Variants of a helical minibinder against a bacterial phosphoesterase

The starting design is an 80-residue minibinder that lays two helices and their connecting loop against a mostly loop-built surface of its target, a bacterial phosphoesterase. All structures and binding outcomes here are computer predictions, not laboratory measurements.

Target sequence: MKIGIISDTHGLLRPEAIAALEGCEHIVHAGDIGSAEIVEQLKSIAPLHIVRGNNDMGATWADTLPDHLRFKLNGWQVLLVHDIADVPALLEEPSSDPVRLVVTGHSHKPCIEWRGERLYLNPGSAGRRRFKLPVTLALLDVQPASLESQLVQLLD

Starting design: QLERYRRQLRAVSRRLERVLAENARWERHLDAVYGGAKGGEEMSAEELAISRAYYEFLRFKQRVWREQQRLKRLVAAAEQ

Folding the sequences together gives this model.
């Protein structure tokens, strides 16, 4: 199952990001979307899992979006939230199905890190460059018994 | 009690407007400076200090927004 993980578009969905997301069975957006048009563009590519970021606050088109989301991708329980600082409180909720994948954004710093059997993934920012950080997204191959991830650089 | 919450909500909402205006200034500045830059280059100590200030500002903005949301809920509950 091929999954596209994108974040922090800030009103710019780059042609390079659209090309990298082709063929994904699901898309996950970790917030700071920037416009309702981007939501519709991503939905036209694949089923979309999406949360608000701090820069979407106050926009009426974003009022229907959740601040965090739990869902499954090929049997893997996913927690999606914009800011990793919110993760500890969200993990305290009791569940018979432990979170195996945490997806965040906000920092614009791409990160793929296993902590035990849980993957922490920040795809970086796919939108406008901030400081000298790379412009990226992540692609996942999610199988029932394995999860392979890679960062895709969108600009030099 | 309701009027106290309404006054607090108006005050935090004005604060949030100022914070959002400051955020827009940050976004324009970072766009102007880094919009054409290449990624992966080493940041100077000055650039790293500016980066820390920006992310500290974003955490402050989020706290102000969360307080507004808390007060909105308190007003809504008190109006019932």
């Amino acid at each position: 199952m091929k999954i596209g993980i994108i974040s922090d578009t800030h009103g710019l969905l780059r042609p390079e990001a659209i090309a990298a997301l082709e063929g994904c069975e699901h898309i996950v957006h970790a917030g700071d979307i920037g416009s309702a048009e981007i939501v519709e563009q991503l939905k036209s590519i694949a089923p979309l899992h999406i949360v608000r970021g701090n820069n979407d606050m106050g926009a009426t088109w974003a009022d229907t979006l959740p601040d965090h989301l739990r869902f499954k991708l090929n049997g893997w329980q996913v927690l999606l939230v914009h800011d990793i600082a919110d993760v500890p409180a969200l993990l305290e909720e009791p569940s018979s199905d432990p979170v195996r994948l945490v997806v965040t954004g906000h920092s614009h710093k791409p990160c793929i890190e296993w902590r035990g059997e849980r993957l922490y993934l920040n795809p970086g920012s796919a939108g406008r460059r901030r400081f000298k950080l790379p412009v990226t997204l992540a692609l996942l191959d999610v199988q029932p018994a394995s999860l392979e991830s890679q960062l895709v650089q969108l600009l030099d | 009690q309701l009027e106290r919450y309404r006054r607090q909500l108006r005050a935090v909402s004005r604060r949030l407007e100022r914070v959002l205006a400051e955020n827009a200034r940050w976004e324009r500045h970072l766009d102007a400076v880094y919009g054409g830059a290449k990624g992966g280059e080493e940041m100077s100590a000055e650039e790293l200090a500016i980066s820390r200030a920006y992310y500290e500002f974003l955490r402050f903005k989020q706290r102000v927004w969360r307080e507004q949301q808390r007060l909105k809920r308190l007003v809504a509950a008190a109006e019932q």

The binder's L30, Y34, M43, S51 and Y54 gather around target F131. Nearby, binder E27, D31 and E47 form salt bridges with a basic stretch that includes target R128, R130 and K132. Farther along the site, binder N23 and K61 hydrogen bond to target N55, while binder Q62 and W65 rest on target M57. Each mutant is made from the running best, initially this design, and compared with it.

1. Is the mutant with N to V at position 23 and L to F at position 30 a stronger or weaker binder than the running best? Result: Weaker, by prediction. In the first helix, N23 hydrogen bonds to target N55, and L30 lies against target R130 and F131. The mutant cannot be placed reliably on the target. Valine cannot make that hydrogen bond and phenylalanine may crowd its neighbors, so either swap could be responsible.

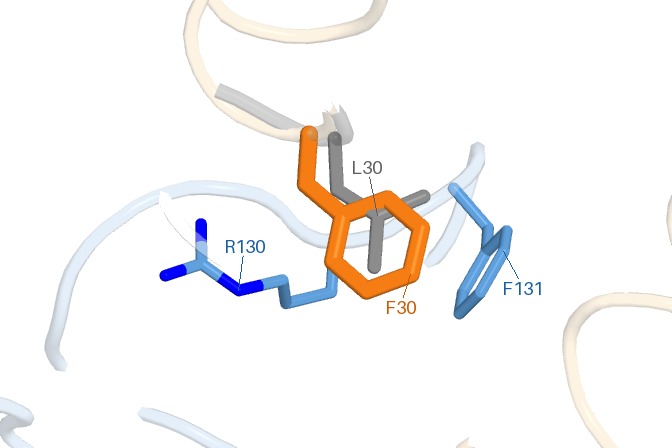
L to F at position 30 beside target R130 and F131, with the old side chain gray, the new one orange and target residues blue. In every panel, a dashed line is a polar contact in that particular model; some don't hold up in repeat predictions, and the text doesn't count them.

2. What do E to D at position 27 and Y to Q at position 55 do to the strength of the complex? Result: Nothing notable is predicted. The shorter D27 keeps the salt bridge to target R130. In the second helix, Q55 gives up tyrosine's packing and hydrogen bond with target S107, which suggests those contacts are dispensable here.

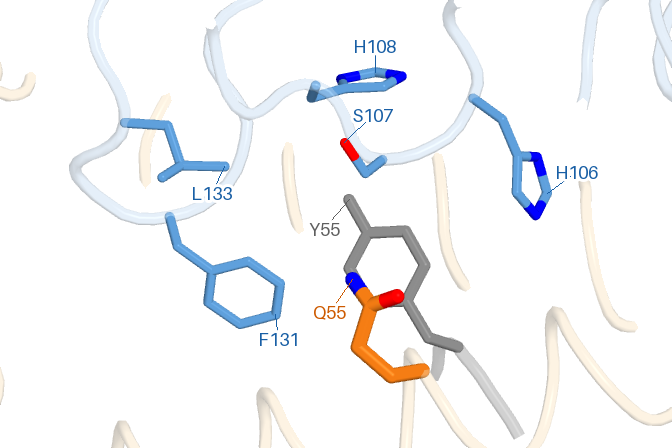
Y to Q at position 55, with target H106, S107, H108, F131 and L133.

3. Do N to Y at position 23, E to Q at position 27 and G to Y at position 40 confer improved recognition of the target? Result: No, predicted recognition worsens. The original residues bond to target N55, R130 and K132 respectively, G40 through its backbone. No dependable arrangement emerges for the mutant. Tyrosine may be too bulky at 23 or may disturb the loop at 40, but the three effects cannot be separated.

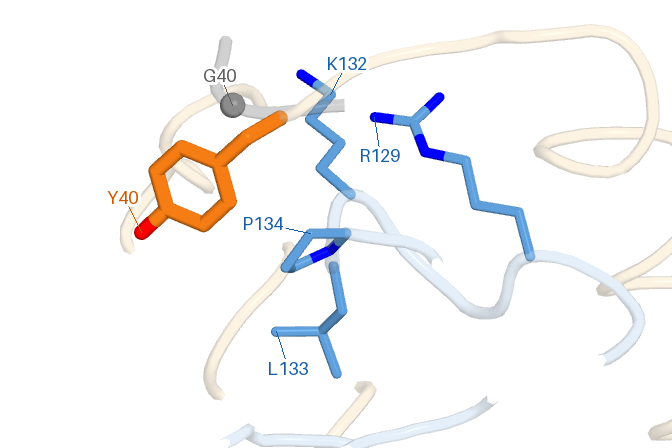
G to Y at position 40, with target R129, K132, L133 and P134.

4. Does the mutant with A to W at position 37 and E to W at position 41 lose affinity for the target? Result: No, it gains predicted affinity and becomes the running best. In the loop, position 37 trades a backbone hydrogen bond to target R129 for packing against R129 and K132. Where E41 meets only target K132, W41 also reaches R129, L133 and P134. Broad rings suit these nonpolar residues and the long carbon chains of arginine and lysine. That probably outweighs losses such as the salt bridge from binder D31 to target R130.

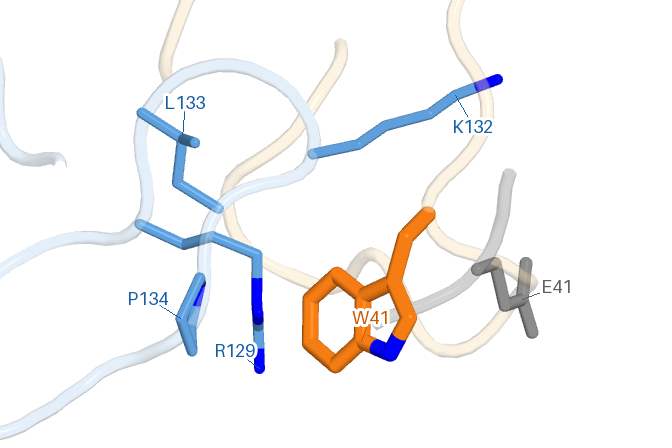
E to W at position 41, with target R129, K132, L133 and P134.

5. Is the mutant with Y to F at position 34 and W to S at position 37 a stronger or weaker binder? Result: Neither, it is predicted to be about on par with the running best, which stays. F34 keeps tyrosine's contact with target F131 but not K132. S37 replaces tryptophan's packing with a backbone hydrogen bond to target R129. This hints that W41 is the more useful of the two loop tryptophans.

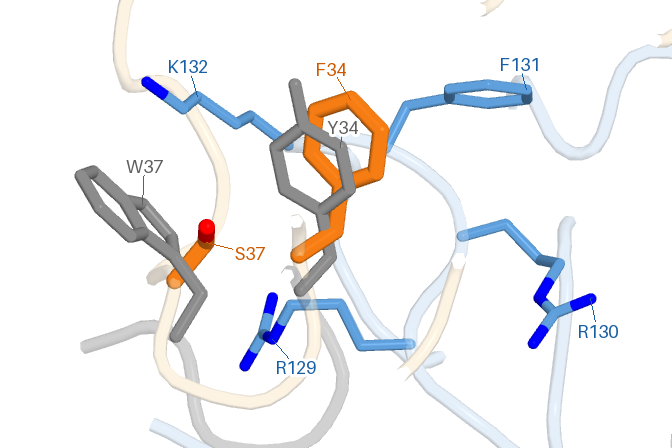
Y to F at position 34 and W to S at position 37, with target R129 through K132.

6. What do Y to L at position 34, G to T at position 40 and W to S at position 65 do to the strength of the complex? Result: They greatly weaken it in the prediction. Beforehand, Y34 covers target F131 and K132, W65 covers target R52 and M57, and G40 only grazes target K132. The mutant's placement is uncertain. Removing aromatic surface from two parts of the interface is a plausible cause, though threonine may also strain the loop.

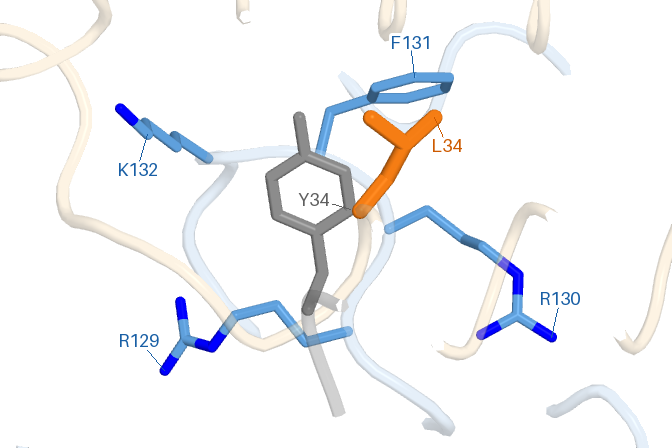
Y to L at position 34, overlaid on the earlier design's pose, with target R129 through K132.

7. Do D to L at position 31, S to P at position 51 and L to Q at position 58 improve recognition of the target? Result: No, predicted recognition worsens sharply. S51 sits against target F131, while D31 and L58 make only light contacts, and no trustworthy complex is found after the swaps. Proline may disrupt the second helix. Losing an acid near target R128 and R130, or a nonpolar side chain near target H106, could add to the cost.

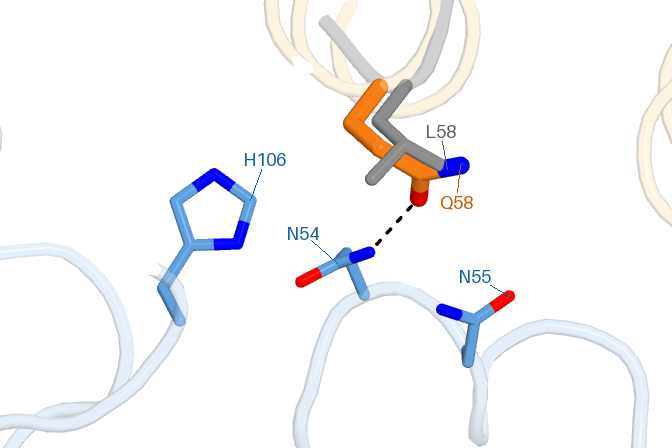
L to Q at position 58, with target N54, N55 and H106.

8. Does the mutant with W to A at position 37 and K to L at position 61 lose affinity? Result: No, predicted affinity is preserved, and the running best stands. A37 still touches target K132, and its backbone bonds to target R129 in place of ring packing. L61 exchanges lysine's hydrogen bond to the target N54 backbone for contact with target M57. Again, a large side chain at 37 looks optional.

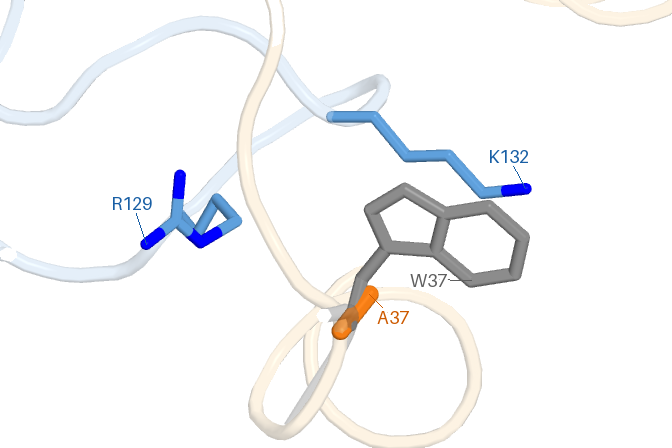
W to A at position 37, with target R129 and K132.

9. Is the mutant with E to Q at position 27 and G to S at position 40 a stronger or weaker binder? Result: Neither, its computed binding is about level, and the swaps are not kept. Q27 replaces the salt bridge to target R130 with hydrogen bonds to target N55 and R130. S40, like glycine, just brushes target K132. Neutral hydrogen bonding can apparently stand in for the charge at 27.

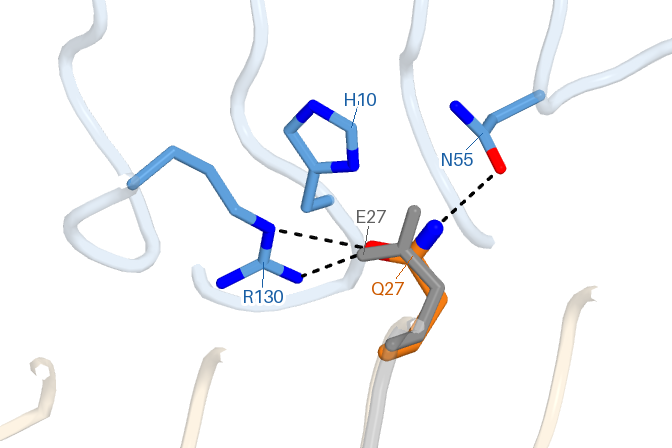
E to Q at position 27, with target H10, N55 and R130.

10. What do N to Q at position 23 and E to Y at position 47 do to the strength of the complex? Result: They are predicted to weaken it severely. N23 hydrogen bonds to target N55 and E47 pairs with target K132, but the mutant has no reliable fit to inspect. Glutamine may be too long for the first contact, and tyrosine lacks the charge for the second.

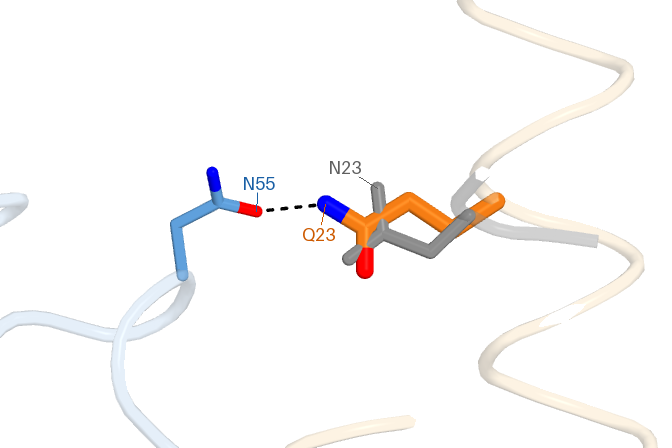
N to Q at position 23, with target N55.

11. Do S to A at position 51 and R to S at position 66 improve recognition of the target? Result: No; predicted recognition is unaffected, and neither swap is kept. Alanine sits against target F131 as serine does, so the hydroxyl seems unnecessary. S66 drops arginine's salt bridge to target D86 without evident cost, a reminder that salt bridges need not matter equally.

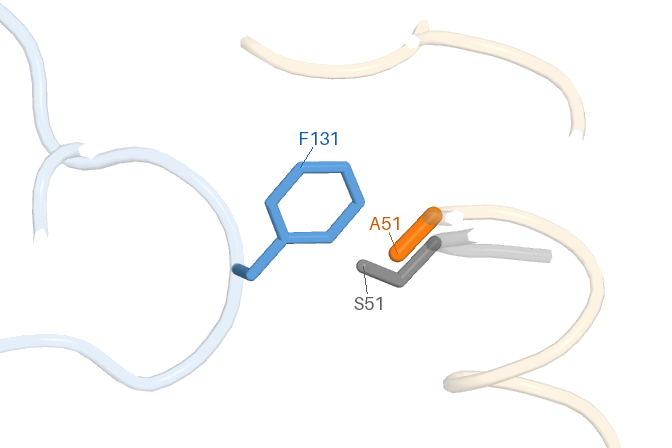
S to A at position 51, with target F131.

12. Does the mutant with Y to V at position 34 and W to E at position 41 lose affinity? Result: Yes, predicted affinity falls. V34 still meets target F131, now with R129 and R130 instead of K132. E41 keeps only target K132, giving up tryptophan's reach to R129, L133 and P134. This fits an important role for W41, although the missing ring at 34 may also count.

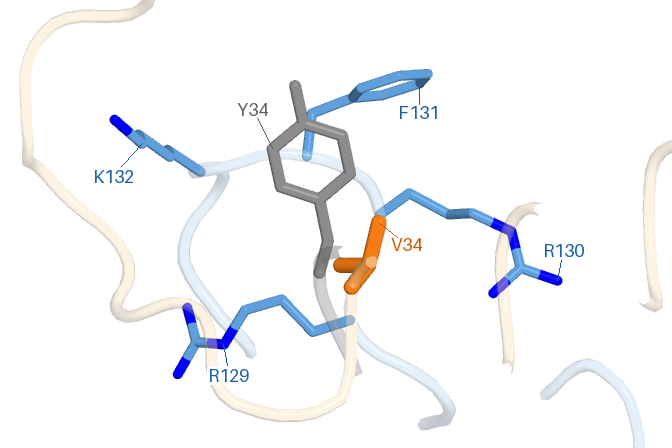
Y to V at position 34, with target R129 through K132.

13. Is the mutant with D to T at position 31, E to K at position 47 and S to L at position 51 a stronger or weaker binder? Result: Much weaker, by prediction. Its contacts cannot be read with confidence. Lysine at 47 probably turns the salt bridge with target K132 into repulsion. Leucine may also fit target F131 less well than serine does, and threonine removes an acid near target R128 and R130.

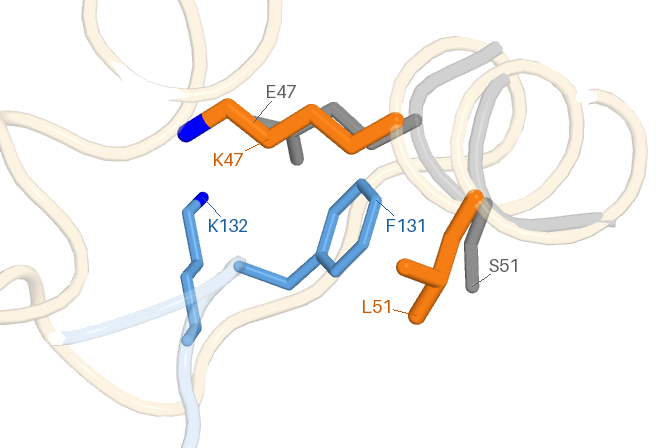
S to L at position 51 and E to K at position 47, overlaid on the earlier design's pose, with target F131 and K132.

14. What do S to E at position 51 and F to H at position 60 do to the strength of the complex? Result: Nothing notable in the prediction, so the running best is unchanged. E51 keeps the contact with target F131, so size alone seems not to decide what fits at 51. Neither residue at 60 touches the target consistently.

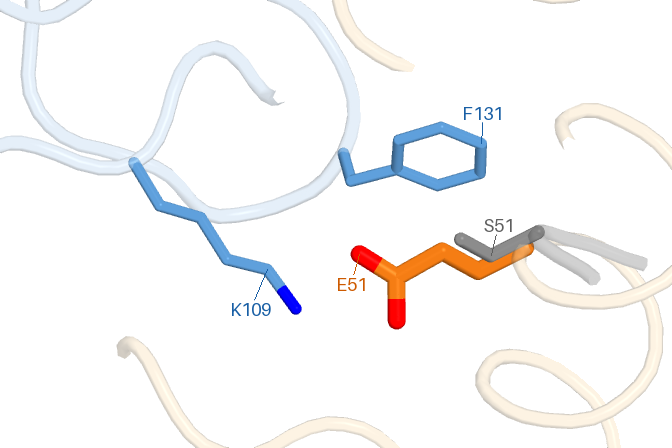
S to E at position 51, with target K109 and F131.

15. Do L to M at position 16, M to Q at position 43 and Q to A at position 62 improve recognition of the target? Result: Yes, predicted recognition improves, and all three swaps carry forward. M16 comes just within reach of target M57 and G58. Q43 retains packing against target K132 but not F131, and A62 stays on target M57. These small shifts do not clearly explain the gain. New contacts elsewhere may help, including binder E27 with target H10 and binder D31 with target R130.

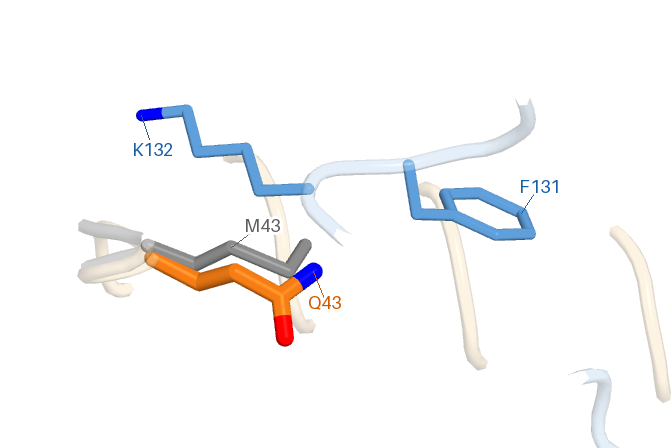
M to Q at position 43, with target F131 and K132.

16. Does the mutant with Y to F at position 34 and Y to F at position 55 lose affinity? Result: No, it gains predicted affinity and becomes the running best. F34 keeps the contacts with target R130, F131 and K132. F55 loses hydrogen bonding to the backbone of target H106 and S107, but stays against H106 and adds F131. Nonpolar packing around that ring may be the benefit, though neither swap is tested alone.

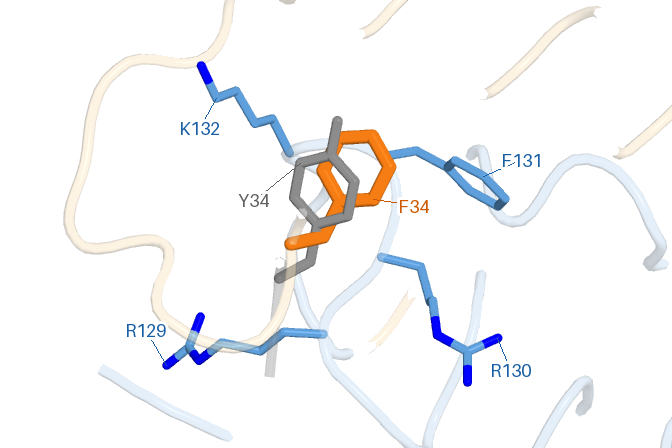
Y to F at position 34, with target R129 through K132.

17. Is the mutant with E to L at position 27 and F to N at position 55 a stronger or weaker binder? Result: Far weaker, by prediction. L27 still touches target R130 but loses the salt bridge and the hydrogen bonds to target H10 and R130. Asparagine at 55 leaves target F131 and only skims H106. Since mutant 2 tolerates glutamine at 55, lost polar bonding at 27 may matter more, although that mutant has a different background.

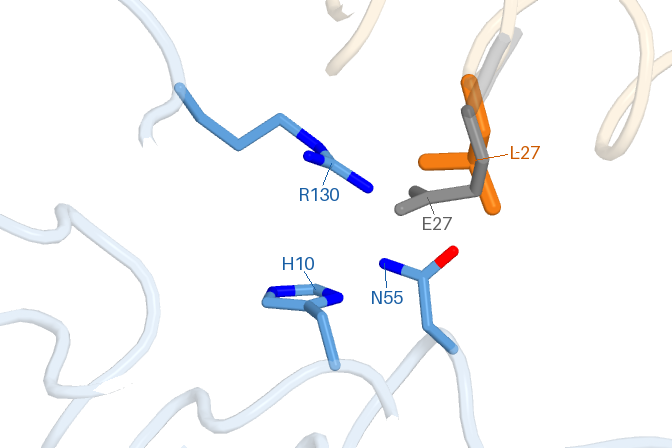
E to L at position 27, with target H10, N55 and R130.

The overall best is mutant 16, predicted to bind far better than the start. Its changed residues are M16, F34, W37, W41, Q43, F55 and A62.

Final design: QLERYRRQLRAVSRRMERVLAENARWERHLDAVFGGWKGGWEQSAEELAISRAYFEFLRFKARVWREQQRLKRLVAAAEQ

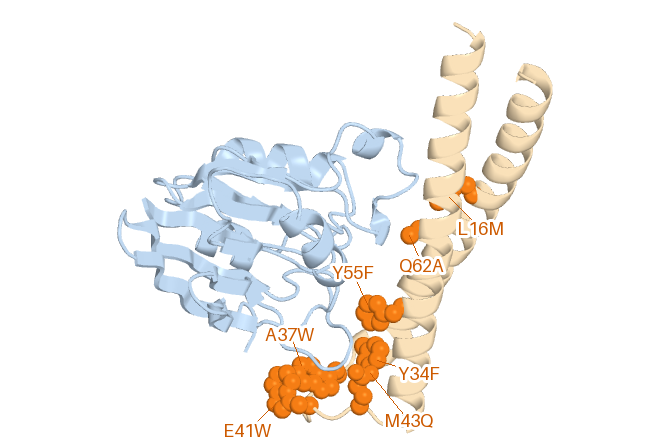
The whole final complex, with the target pale blue, the binder pale orange and side chains that differ from the start as orange spheres.

The predictions favor a binder that wraps the target's loop from R129 to P134. Binder L30 and aromatic rings at 34, 54 and 55 surround target F131, while tryptophan at 41 covers target K132, L133 and P134. Polar partners complete the fit: acids at 31 and 47 for target R128, R130 and K132, glutamate, aspartate or glutamine at 27 for target R130, and asparagine at 23 for target N55. Binder W65 covers target R52 and M57. Binder positions 37, 60, 61 and 66 appear more forgiving, and 51 accepts serine, alanine or glutamate.

Because every mutant combines swaps, the warnings are inferences. The predictions argue against replacing binder N23, removing the acids at 31 and 47, putting leucine at 27, placing proline or leucine at 51, and trading the rings at 34, 41 or 65 for smaller, nonaromatic side chains.